# Reshaping a minibinder for a Flavobacterium sugar transferase domain

The target was a nucleotide-diphospho-sugar transferase domain-containing protein from Flavobacterium.

Target sequence: MICMFKPASIACITCWYGEYPWYFPYFLHSCSFNPTIDFYIITDNQEEIKNKSKNVKIVIRILDEIKVLAYKKLGFQINIDTPSKLRDFKPAYGFLFSDIIRKYKFWAFHDIDIVFGSIRTFFPDIILKYDIISSRPQYITGSFCLFRNKEYINRLFMKSKDYKKVFTNPEYFGFEECNFLFEELKRGTSILEIDNPIESMSYIVEKEQKESRIKVYYDFLYIDGISKDIEWNKGVLTYDRFLEIMFYHFKEFKTSCALQSVLRPMPMRYSITKTEILESKAI

Starting minibinder: MDLYERIRRQLKRILRHLKRTGSSYYEEFKEFLRKVERLYAEGKFDPEEISEEFYRLIMKVLDE

All structures and outcomes described here were computed, not measured in an experiment.

## The helices around target Phe220 and Phe242

There was reason to expect that the binder mutations Met1Leu, Arg6Trp, Ile14Met and Leu62Gln together made binding far weaker. The candidate could not be placed reliably on the target. Arg6, in helix 1, had formed a salt bridge with target Asp219, and Leu62, in helix 3, had rested against target Phe220 and Tyr239. Polar glutamine may have suited those rings poorly, but no mutation could be blamed alone. The starting design remained the template, the base for further mutations.

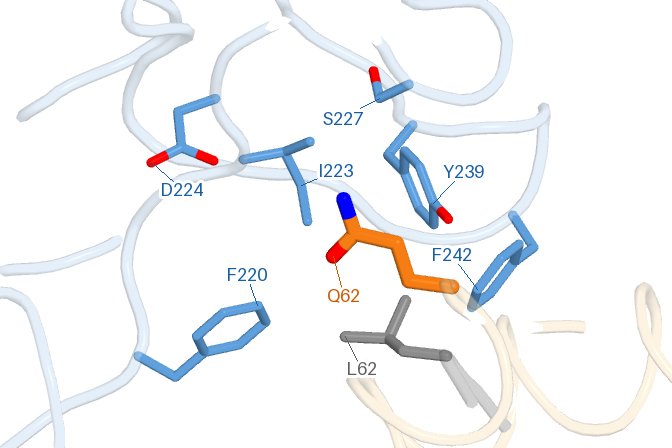
Leu62Gln, with the old side chain in gray, the new one in orange and target residues, including Phe220 and Tyr239, in blue. Throughout, dashed lines are the polar contacts of just the one model drawn; a bond that most other predictions lack is treated as absent in the text.

Next came Ile58Phe, and the result was a looser predicted binder than the template. Ile58, in helix 3, had leaned on target Leu243, and its replacement left the binding geometry uncertain. A rigid ring was perhaps too bulky there.

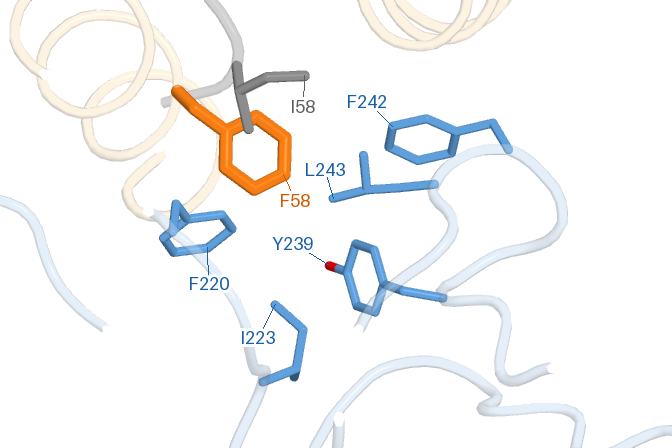
Ile58Phe near target Phe220, Phe242 and Leu243.

His17Met yielded a binder expected to grip the target less firmly than the template. Both side chains reached target Phe242 from helix 1, and binder Tyr55 even gained a hydrogen bond to target Asp219. The contacts did not explain the decline.

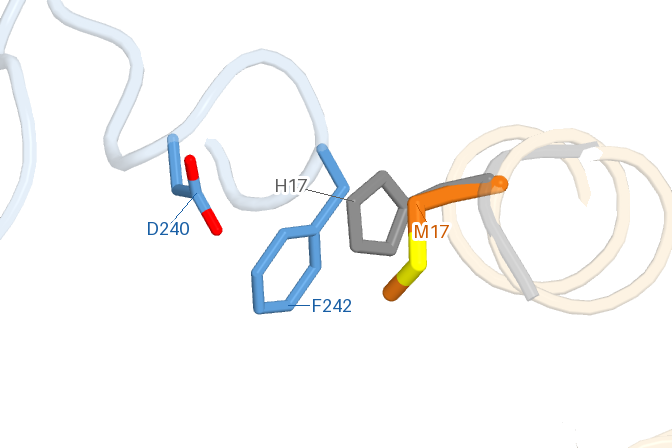
His17Met beside target Asp240 and Phe242.

Met1Tyr, Arg13Tyr, Pro47Phe and Leu62Glu were together expected to make binding much weaker, and no dependable bound arrangement emerged. Tyrosine could not keep the salt bridge from binder Arg13 to target Glu244, phenylalanine added bulk where Pro47 had met target Ile126, and glutamate brought charge to an aromatic patch. Any of these might have contributed.

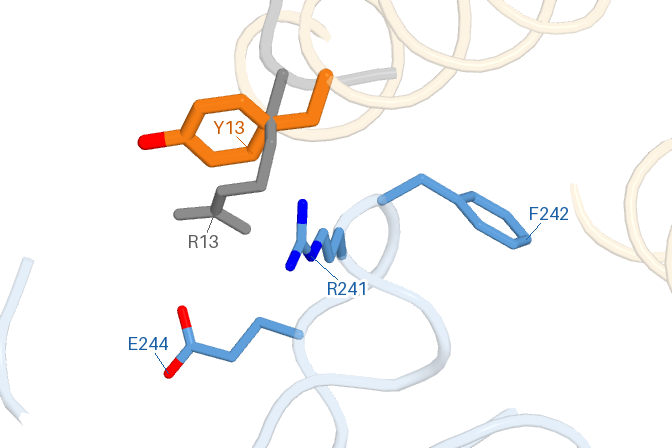
Arg13Tyr beside target Arg241, Phe242 and Glu244.

## The periphery and the patch at target Ile126

The following candidate combined Ser24Ala and Asp63Ala, and it was predicted to bind more tightly than the template. Neither position held a steady target contact before or after, so the effect was presumably indirect, perhaps through alanine stabilizing the end of helix 3. Binder Leu3 gained contact with target Pro124, Arg6 with the target Thr121 backbone, and Gln10 with target Leu243. The losses included binder Arg9's salt bridge to target Glu244 and Ser51's hydrogen bond to target Tyr217. This became the template.

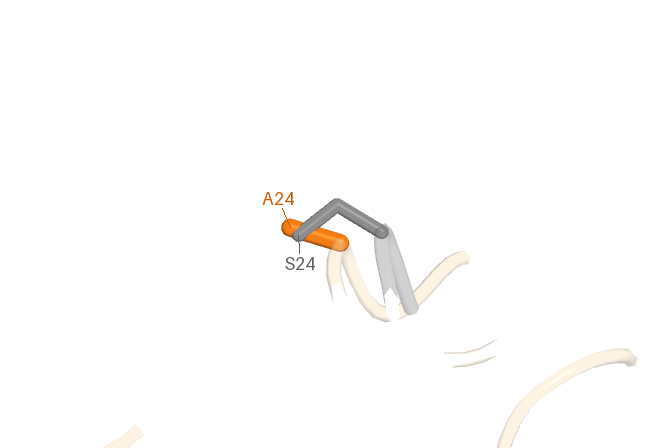
Ser24Ala, with no target residue near enough to draw.

Leu3Tyr gave a binder modelled to hold the target more firmly. At the start of helix 1, tyrosine preserved leucine's packing against target Pro124, Ile126 and Ile127 and added a hydrogen bond to target Tyr217. Its broad ring plausibly covered this nonpolar patch better. Tyr3 was carried forward.

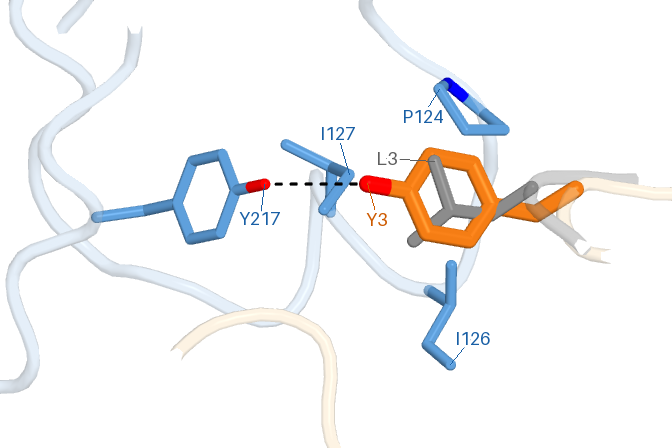
Leu3Tyr among target Pro124, Ile126, Ile127 and Tyr217.

## Along the faces of helices 1 and 3

There was reason to expect much weaker binding from Arg6Ala, Gln10Asn, Ile14Val and Tyr55Phe. Ala6 lost the hydrogen bond to the target Thr121 backbone, the shorter Asn10 no longer reached target Leu243, and Phe55 lacked the hydroxyl that had bonded to target Gln138. Val14 still met target Phe242, but binder Glu48 lost its hydrogen bond to target Tyr130. Several modest losses may have added up.

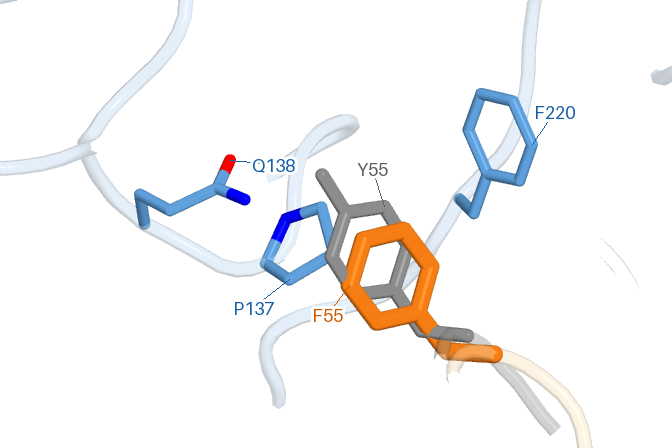
Tyr55Phe beside target Pro137, Gln138 and Phe220.

Leu62Ile was evaluated alone, and predicted binding was about as tight as the template's. Isoleucine lay against target Phe220 and Tyr239 as leucine had, and binder Val61 picked up contact with target Phe242. The patch seemed to accept either hydrophobic shape, and the template kept leucine.

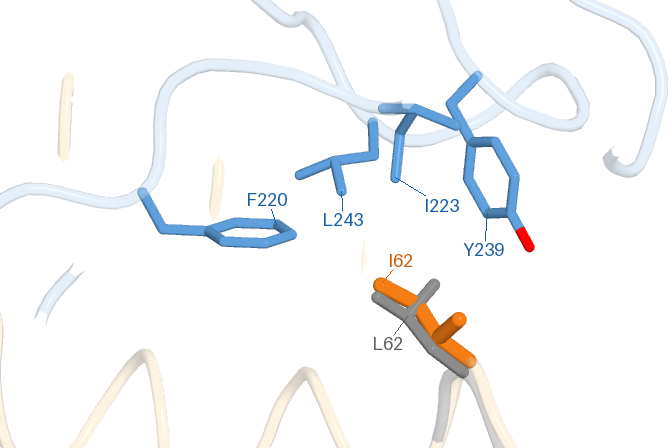
Leu62Ile near target Phe220, Ile223, Tyr239 and Leu243.

Arg13Gln, Ile14Val, His17Ile and Ser51Asn yielded a binder with a far weaker predicted grip and no trustworthy placement on the target. The helix 1 mutations all altered side chains that had gathered around target Phe242, which may have disrupted a shared surface. Ser51, in helix 3, had bonded to the backbone of target Tyr218, and its part could not be separated here.

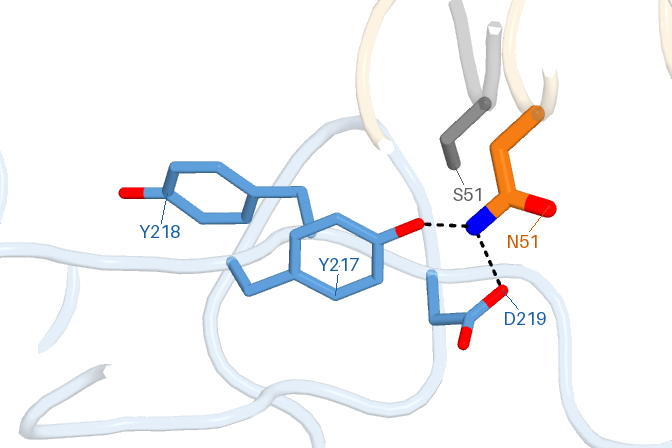
Ser51Asn beside target Tyr217, Tyr218 and Asp219.

Asp2Thr, Phe45Leu, Glu52Ala and Leu62Ile were together expected to strengthen binding. Thr2 only grazed target Pro124, positions 45 and 52 had no lasting target contact, and Ile62 retained target Phe220 and Tyr239. Binder Val61 gained contact with target Phe242, while Tyr3 lost its hydrogen bond to target Tyr217. Since Leu62Ile alone had changed little, the other mutations probably mattered, although the contacts did not reveal how. All four entered the template.

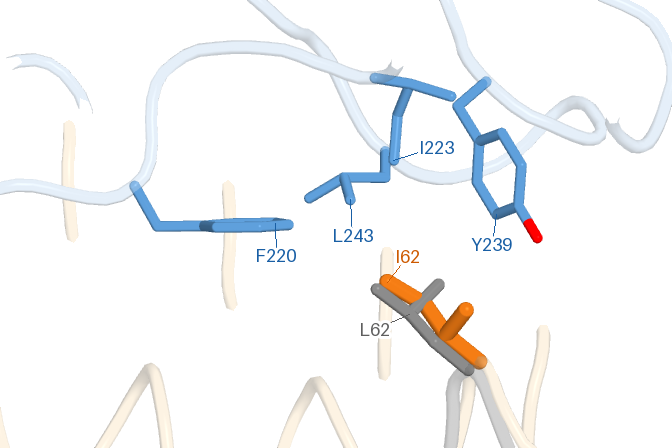
Leu62Ile with target Phe220 and Tyr239 among its neighbors.

Tyr55Phe was then tested by itself, and the computed binding roughly matched the template's. The ring stayed against target Pro137 and Phe220 while losing its packing and hydrogen bond with target Gln138. The hydroxyl therefore looked dispensable, though the template retained tyrosine.

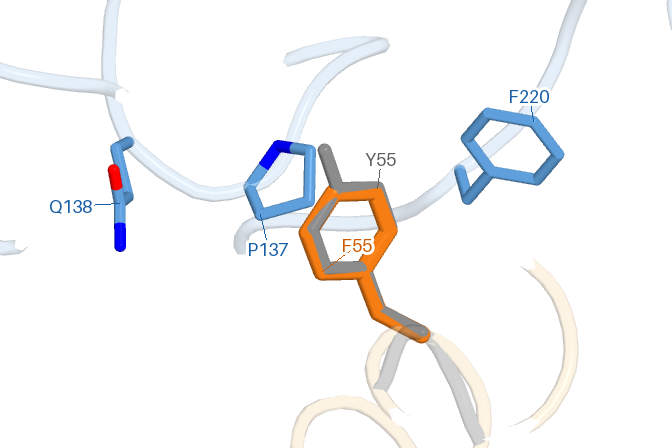
Tyr55Phe near target Pro137, Gln138 and Phe220.

Ser51Asn produced a binder predicted to grip about as firmly as the template. Like serine, asparagine touched target Tyr217 and bonded to the target Tyr218 backbone, so either small polar residue seemed to serve. This pointed to the helix 1 mutations as the likelier trouble in the earlier candidate containing Asn51. Serine stayed.

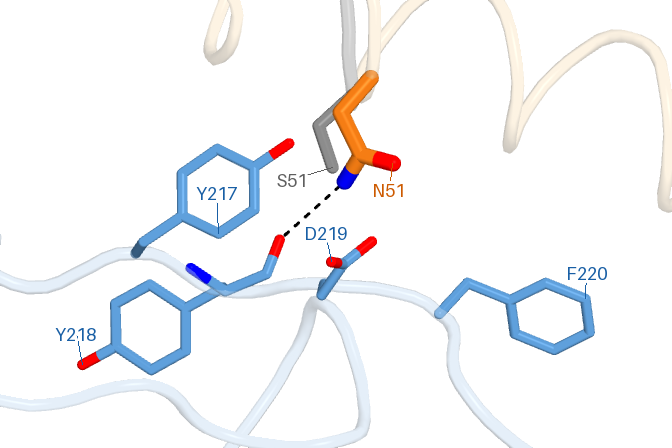
Ser51Asn alongside target Tyr217, Tyr218, Asp219 and Phe220.

There was reason to expect that Arg6Ala with Ile62Leu made binding neither appreciably stronger nor weaker. Leu62 kept the same aromatic partners, whereas Ala6 gave up the backbone hydrogen bond to target Thr121 and the contact with target Phe122. Arginine apparently contributed less than its contacts suggested. The template was unchanged.

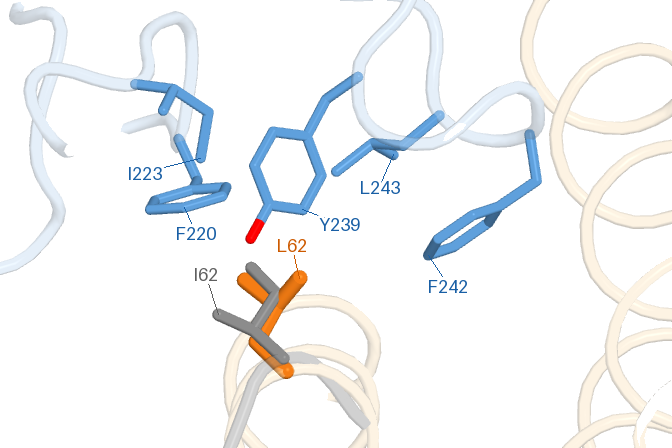
Ile62Leu near target Phe220, Tyr239 and Phe242.

## The chain ends and neighboring helix positions

With Glu64Asp, the modelled binder was about as tight as the template. Either acidic side chain at the binder's C-terminus merely brushed target Lys228, so shortening it probably had little to disturb. It was not adopted.

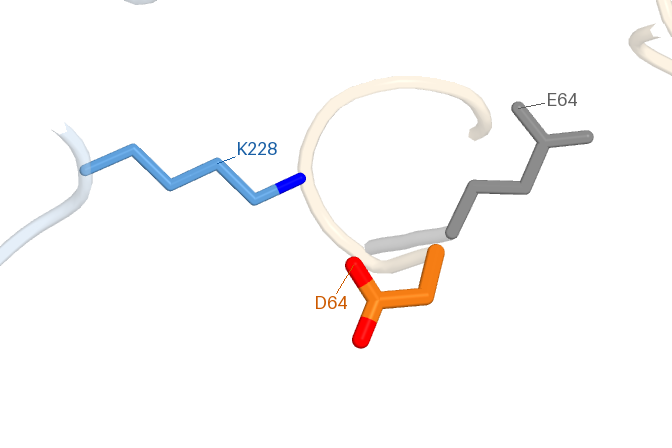
Glu64Asp near target Lys228.

Met1Ile, Tyr3Phe, Arg13Gln and Ile62Glu yielded a binder expected to hold on less firmly. Ile1 remained peripheral and Phe3 preserved tyrosine's packing, but Gln13 only skimmed target Phe242. Glu62 formed a hydrogen bond to target Tyr239, yet lost target Phe220 and sat close to the negatively charged target Asp240. Repulsion and lost packing plausibly outweighed the new bond.

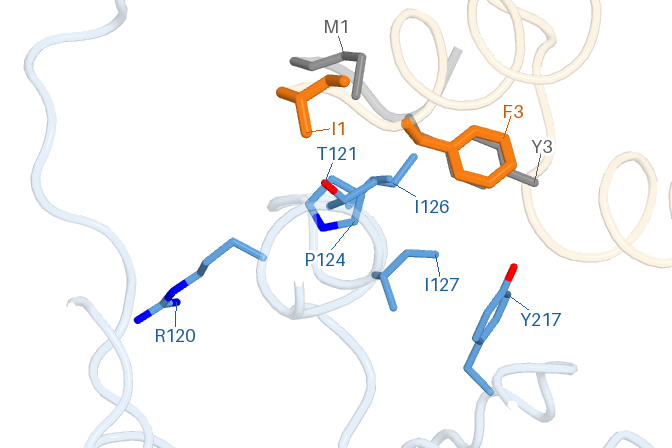
Tyr3Phe and Met1Ile near target Thr121, Pro124, Ile126 and Ile127.

Tyr3Gly with Ile62Leu was expected to weaken binding. Without a side chain, position 3 lost target Ile126 and Ile127 and scarcely reached target Pro124. Leu62 kept its contacts, and exchanging leucine and isoleucine there had made little difference before, so glycine was the likely cause.

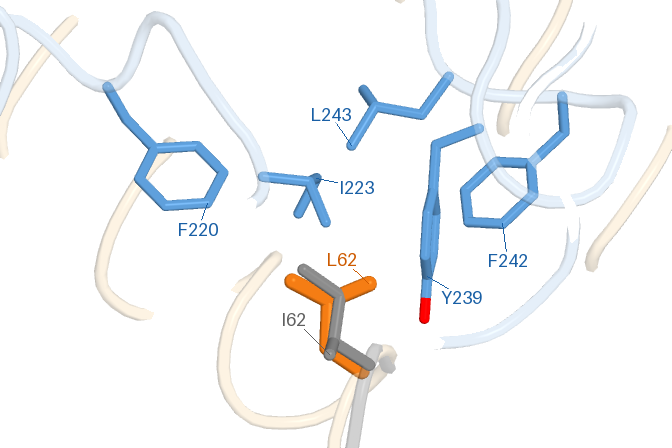
Ile62Leu beside target Phe220, Ile223 and Tyr239.

## From target Tyr130 to Leu243

Ile14Leu, Glu48Lys, Ile58Gln and Met59Ser were evaluated together, giving a far looser predicted binder than the template. Leu14 still touched target Phe242, and Lys48 traded the hydrogen bond with target Tyr130 for bonds to target Gln209 and the target Val216 backbone. Gln58 and Ser59 both lost contact with target Phe220. Making this stretch of helix 3 polar probably removed useful hydrophobic packing, though no mutation was isolated.

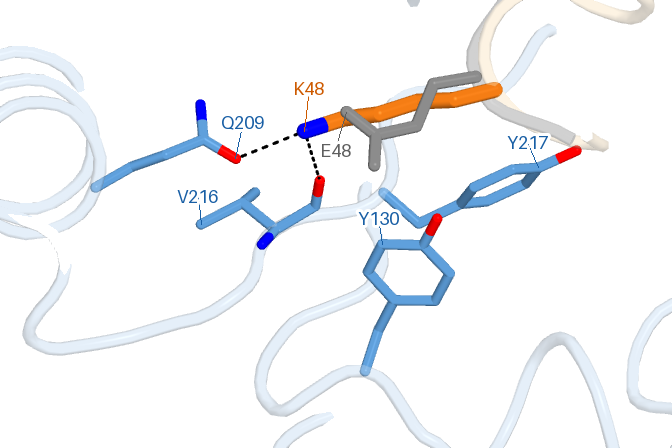
Glu48Lys among target Tyr130, Gln209, Val216 and Tyr217.

## What this target wants from a binder

The best design carried Asp2Thr, Leu3Tyr, Ser24Ala, Phe45Leu, Glu52Ala, Leu62Ile and Asp63Ala. It was predicted to bind far better than the starting design, with a confidently modelled interface.

Final sequence: MTYYERIRRQLKRILRHLKRTGSAYYEEFKEFLRKVERLYAEGKLDPEEISAEFYRLIMKVIAE

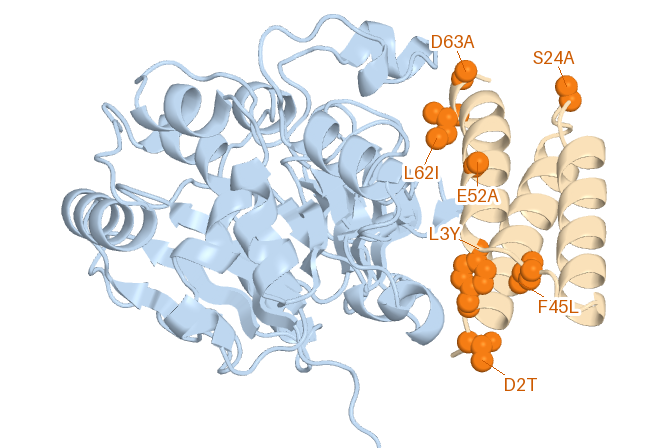
The whole final complex, with the target in pale blue, the binder in pale orange and side chains that differ from the start as orange spheres.

The predictions favored a large ring at binder position 3, covering target Pro124, Ile126 and Ile127. On helix 3 they favored a hydrophobic face around target Phe220: tyrosine or phenylalanine at 55, isoleucine at 58, methionine at 59, and leucine or isoleucine at 62. They also favored keeping binder Arg13, Ile14 and His17 around target Phe242, although the evidence for positions 13, 14 and 59 came only from combined mutations.

Several polar contacts looked more negotiable. Binder position 51 accepted serine or asparagine, and the hydrogen bonds of Arg6 and Tyr55 could each be lost at little predicted cost. Positions outside the interface were worth varying too, since they featured in both combinations that improved the template.

The predictions argued against phenylalanine at binder position 58, methionine at 17 and, very likely, glycine at 3. With less certainty, they also disfavored polar replacements at 58, 59 and 62, including a negative charge beside target Asp240.